Scientist: The target is an ankyrin repeat family protein from the spotted fever group, possibly a single domain of it: MEEQEKQQQNLKLDELKYNQLILVIKESQEEEAENLVKELNGDTLNKIDDNGDTALTYAASKSLSKVCMQLIPLMSAPAINTITKTYGTIALTCAAWKG

The starting design is a 90-residue minibinder: SVEAERRAERDSGVVPLAIIRRAYPGSSPEELRRARAEVRRTIREAKDELRREIRSGRLSEEEAARRRRSIAFLNELRRDADEVFDELAA

How does it sit?

Colleague: Mostly on its first helix. Binder Val15, Ala18 and Ile19 cover a patch formed by target Ser65, Cys68, Met69 and Ile72. Further along, binder Arg22, Ala23 and Tyr24 make hydrogen bonds, while Thr42 on helix 2 meets a target loop. These structures and every change in binding are computed predictions, unconfirmed by measurement.

Scientist: What does the replacement I19L do? Binder Ile19 rests against target Ile72.

Colleague: The variant ranks worse, and its pose is uncertain. Leucine is similarly hydrophobic but branches farther from the backbone, so shape may matter here.

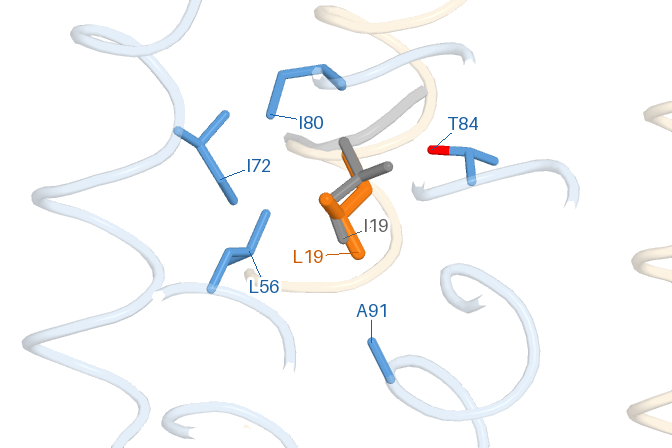
I19L near target Ile72 and Ile80, with the old side chain gray, the new one orange and target residues blue. Here and below, any dashes link polar atoms that lie close in one sampled model; the text follows the consensus of the predictions, so the two can differ.

Scientist: And R22N+A23R? Binder Arg22 touches target Ile72 and Ile80 and hydrogen-bonds to the target backbone at Ile72 and Met75. Binder Ala23 lies against target Asn81, bonding to it through its own backbone.

Colleague: It ranks worse than the start, with no reliable placement. Asparagine may be too short for arginine's bonds, or the new arginine may crowd target Asn81.

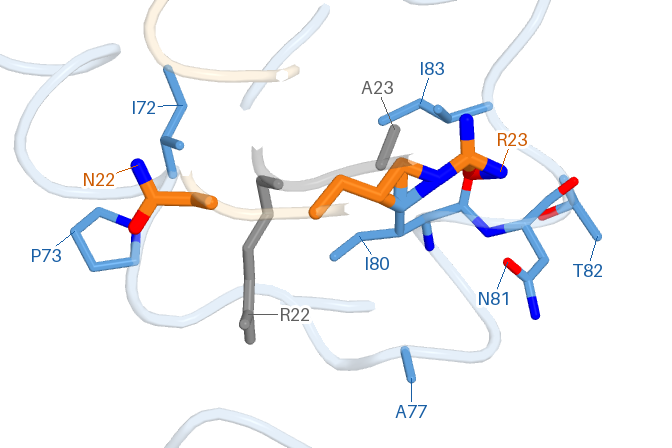
R22N+A23R beside target Ile72, Ile80 and Asn81.

Scientist: V15L+A23L changes that alanine again, along with the valine on target Ser65, Cys68 and Met69.

Colleague: This also ranks worse, and no clear pose emerges. Both replacements add bulk where the helix may already fit closely, though neither can be singled out.

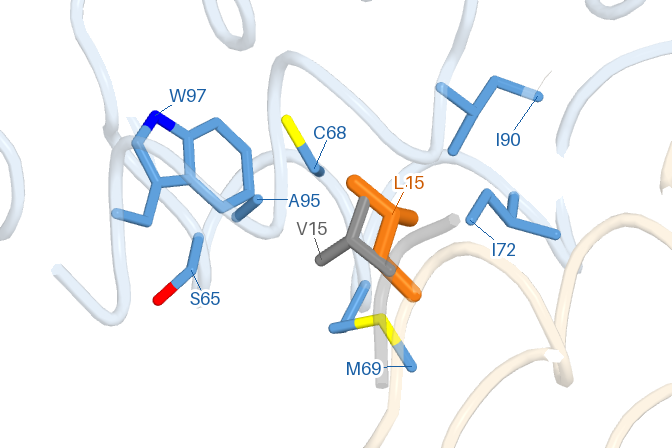
V15L with target Ser65, Cys68 and Met69.

Scientist: What about T42E, where the threonine touches target Thr89?

Colleague: That ranks better and becomes the best design so far. Binder Glu42 lies against target Gly88, Thr89 and Ile90 and hydrogen-bonds to the target backbone at Thr89, Ile90 and Ala91. Its carboxylate probably accepts bonds from the loop's exposed NH groups. The pose shifts, bringing binder Val15 and Pro16 onto target Thr93 and binder Ile19 onto target Thr89, while binder Tyr24 loses its bond to target Thr84.

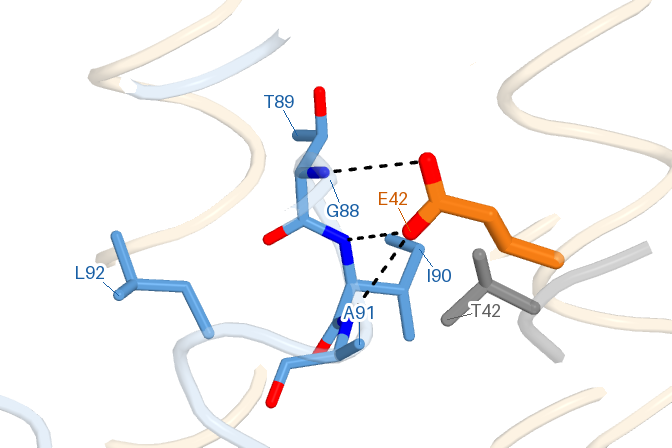
T42E at target Gly88, Thr89, Ile90 and Ala91.

Scientist: With T42E carried forward, what does I20A+E49D do? Binder Ile20 touches target Thr89, and Glu49 on helix 2 grazes target Lys98.

Colleague: The pair ranks worse. Binder Ala20 hardly reaches target Thr89, and binder Asp49 stays marginal. Binder Glu42 also stops packing against that threonine, although binder Ala23 gains target Ile80 and Asn81. Thinner coverage of the loop is a plausible cause.

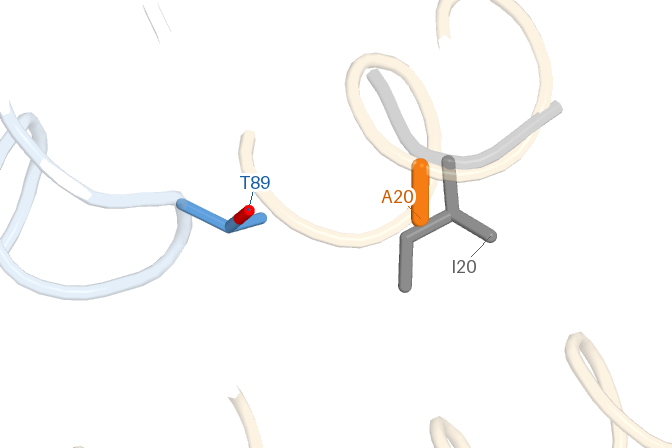
I20A next to target Thr89.

Scientist: Binder Ile19 now touches both target Ile72 and Thr89. How does I19N fare?

Colleague: It ranks far worse, and the binder cannot be placed with confidence. Burying a polar amide there is probably costly. Together with the leucine variant, this suggests a need for both hydrophobicity and the shape of isoleucine.

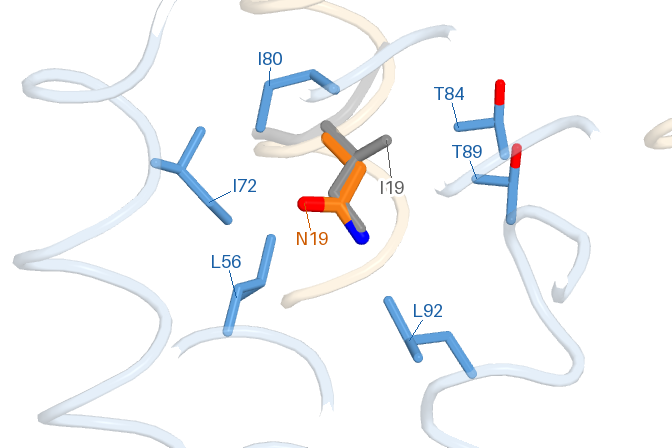
I19N overlaid on the earlier pose, with target Ile72, Ile80 and Thr89.

Scientist: Its neighbor Ala18 sits against target Met69 and Ile72. What about A18R?

Colleague: Far worse in rank, with no dependable pose. A methyl group lets helices approach closely, and a long, charged arginine probably cannot fit against that hydrophobic surface.

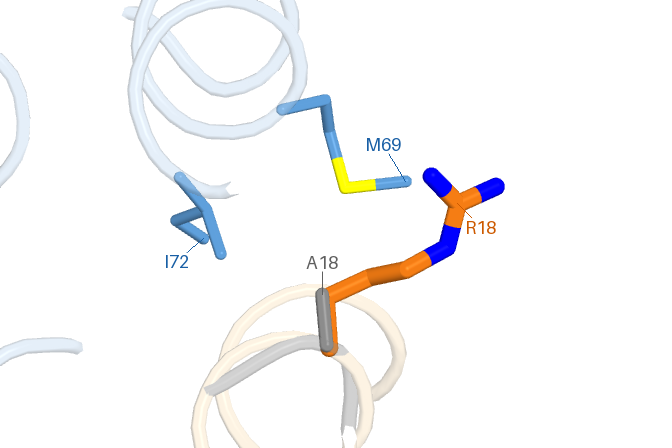
A18R facing target Met69 and Ile72.

Scientist: I20M+Y24A replaces the isoleucine on target Thr89 and a loop tyrosine that now only brushes target Asn81 and Thr84.

Colleague: That variant ranks far worse, and its placement is unresolved. Flexible methionine might fit less snugly, or the tyrosine might support the binder's own fold. The contacts don't settle it.

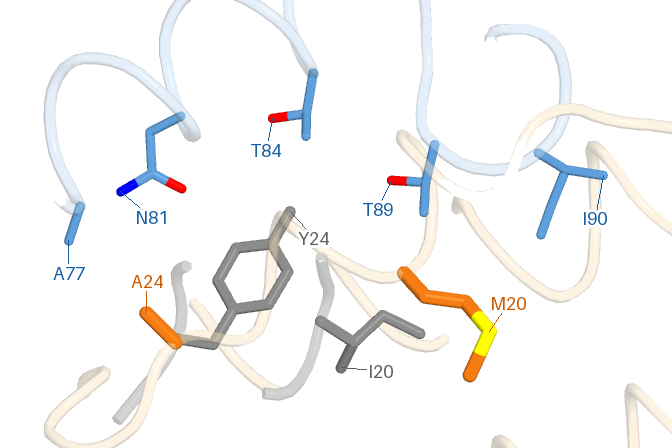
I20M+Y24A overlaid on the earlier pose, near target Asn81, Thr84 and Thr89.

Scientist: On helix 3, binder Leu77 touches target Ile90. What happens with L77A?

Colleague: The design ranks far worse. Alanine makes no lasting target contact, and binder Glu42 loses its packing against target Thr89 and its bond to target Ala91. Binder Asp11 also leaves target Ser65. The leucine likely helps hold the target loop against the glutamate.

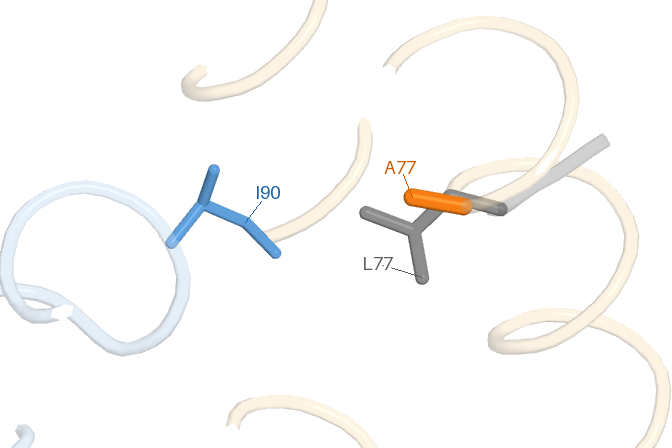
L77A opposite target Ile90.

Scientist: And E42A, at the glutamate bonded to that loop's backbone?

Colleague: It ranks far worse. Binder Ala42 touches target Tyr87 instead, and the pose shifts, moving binder Pro16 from target Ile90 and Thr93 to target Tyr87 and Cys94. A methyl group cannot hydrogen-bond, which supports the idea that the glutamate's bonds set the binder's position.

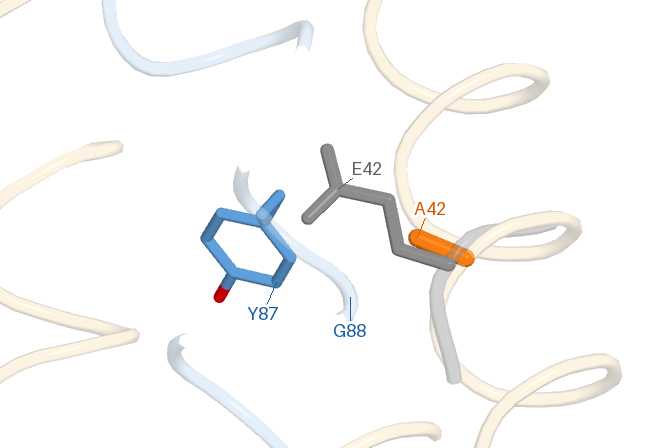
E42A with target Tyr87 and Gly88, the earlier binder overlaid on the variant's pose.

Scientist: What of R22P? In the best design so far, binder Arg22 touches target Ile72 and Ile80 and bonds to the backbone of target Met75.

Colleague: This one ranks far worse and has no trustworthy pose. Proline cannot donate that bond, and this late in helix 1 it probably distorts the helix too.

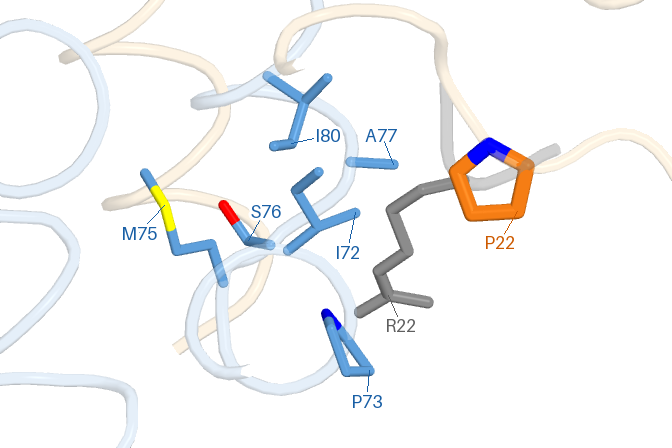
R22P overlaid on the earlier pose, beside target Ile72, Met75 and Ile80.

Scientist: D11H+V14M changes two helix 1 residues, which touch target Ser65 and Met69 respectively.

Colleague: It ranks about the same and isn't kept. Both new side chains retain those partners, suggesting some tolerance at these positions. Binder Ile20 loses contact with target Thr89, so that contact alone may not be decisive.

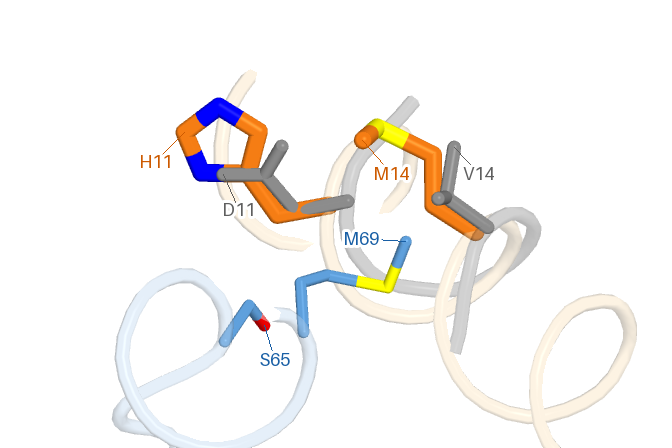
D11H+V14M against target Ser65 and Met69.

Scientist: Back at binder Glu42, on the target loop from Gly88 to Ala91, what does E42R give?

Colleague: A variant that ranks worse. Arginine only skims target Tyr87 and Ile90, and the pose shifts, taking binder Val15 off target Thr93 and binder Pro16 off target Ile90. Length and polarity seem insufficient: arginine donates hydrogen bonds where the loop appears to need an acceptor.

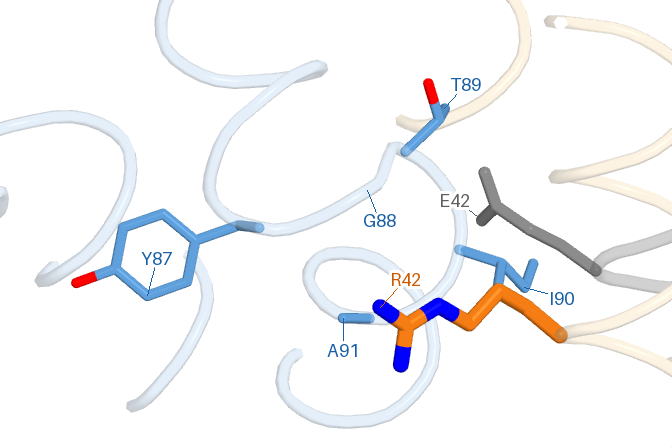
E42R by target Tyr87, Thr89 and Ile90.

Scientist: How about E9R+S12A on helix 1? Binder Glu9 has no stable target contact, and binder Ser12 touches target Trp97.

Colleague: It ranks better, so both replacements join T42E in the best design so far. Binder Arg9 now lies against target Trp97, while binder Ala12 lightly meets target Ser65, Thr93 and Ala96. Binder Glu49 gains a salt bridge to target Lys98, and binder Asp11 leaves target Ser65. Arginine often stacks well on aromatic rings and alanine favors helices, so either or both could contribute.

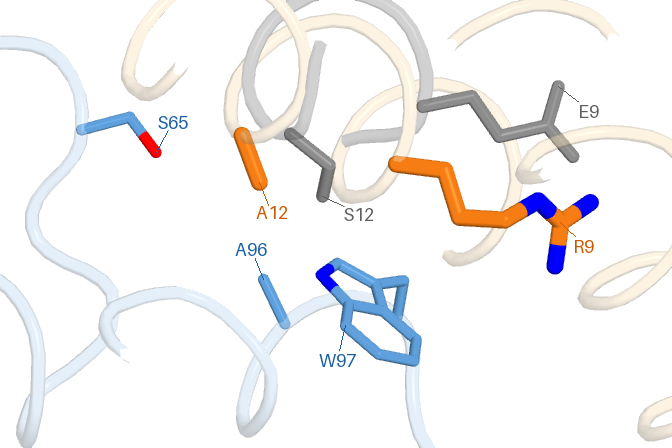
E9R+S12A with target Ser65, Ala96 and Trp97.

Scientist: From that design, what does P16V do? Binder Pro16 rests on target Thr89 and Ile90.

Colleague: The result ranks far worse. Valine finds no consistent partner, and the pose shifts, separating binder Arg9, Val15 and Ile19 from target Trp97, Thr93 and Thr89 respectively. Proline's compact ring may fit the loop, or shape helix 1 so that its neighbors can reach.

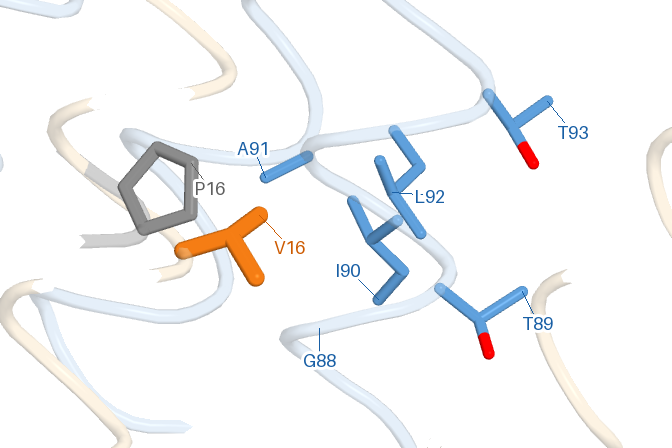
P16V near target Thr89, Ile90 and Thr93.

Scientist: And A8G+E53Q? Binder Ala8 just reaches target Ala96, and Glu53 on helix 2 has no regular partner on the target.

Colleague: It ranks far worse. Binder Gly8 makes no stable contact, and binder Gln53 grazes target Lys98. Binder Arg22 regains target Ile80, but the salt bridge disappears, as do binder Val39's contact with target Thr89 and binder Ser70's bond to the backbone of target Trp97. Glycine may loosen the helix, and removing a negative charge may lessen attraction to the lysine. The replaced residues' own contacts don't explain so large a drop.

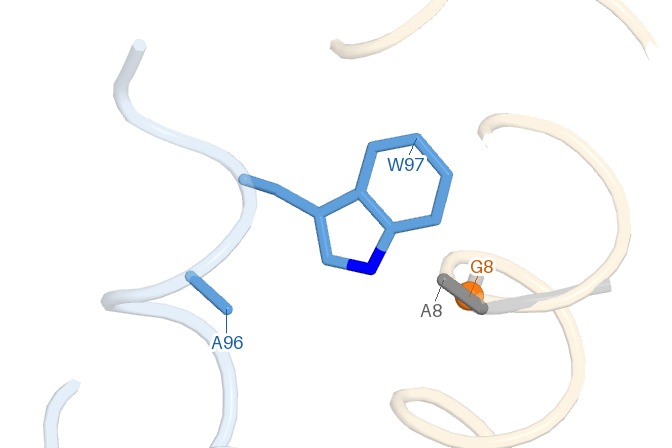
A8G beside target Ala96 and Trp97.

Scientist: R22N+E42T replaces the arginine on target Ile72 and Met75, plus the glutamate bonded to the target loop.

Colleague: That combination ranks far worse. Binder Asn22 still touches target Ile72 and binder Thr42 touches target Gly88, but neither bonds to the backbone. The pose shifts, and binder Val15, Ala18 and Ile19 each lose a contact, despite gains elsewhere. The missing hydrogen bonds probably matter, consistent with the earlier single replacements at position 42.

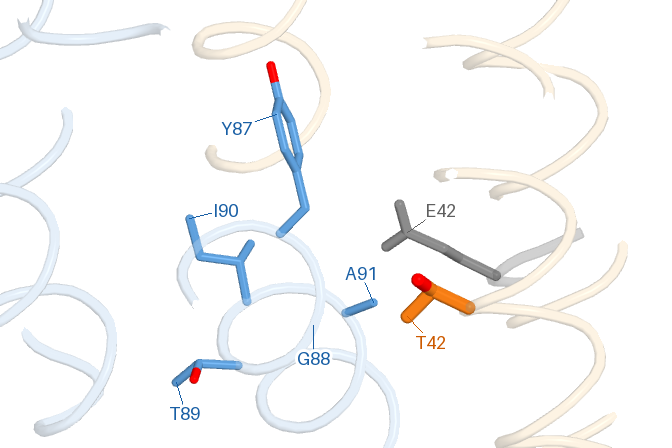
E42T at target Gly88, Thr89 and Ile90.

Scientist: Which design is best overall?

Colleague: The one carrying E9R+S12A+T42E, which ranks far better than the start and has a confidently predicted interface: SVEAERRARRDAGVVPLAIIRRAYPGSSPEELRRARAEVRREIREAKDELRREIRSGRLSEEEAARRRRSIAFLNELRRDADEVFDELAA

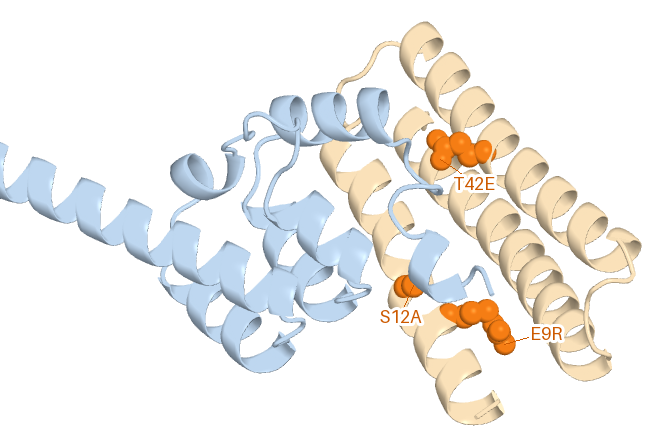
The final complex, with the target pale blue, the binder pale orange and the side chains of E9R+S12A+T42E as orange spheres.

Scientist: So what does this target want from a binder?

Colleague: The predictions favor glutamate at binder position 42, bonding to the target backbone from Thr89 to Ala91, with binder Pro16 and Leu77 packed around the same loop. Against target Met69 and Ile72, they favor a close hydrophobic fit from binder Val15, a small Ala18 and a branched Ile19, with binder Arg22 reaching the backbone of target Met75. Near target Trp97, binder Arg9 and Ala12 are favored as a pair, while binder positions 11 and 14 appear more forgiving.

They disfavor alanine, threonine or arginine at binder position 42, arginine at 18, asparagine or leucine at 19, valine at 16, proline at 22 and alanine at 77. Replacements at binder positions 8, 15, 20, 23, 24, 49 and 53 also call for caution, though that evidence comes only from pairs.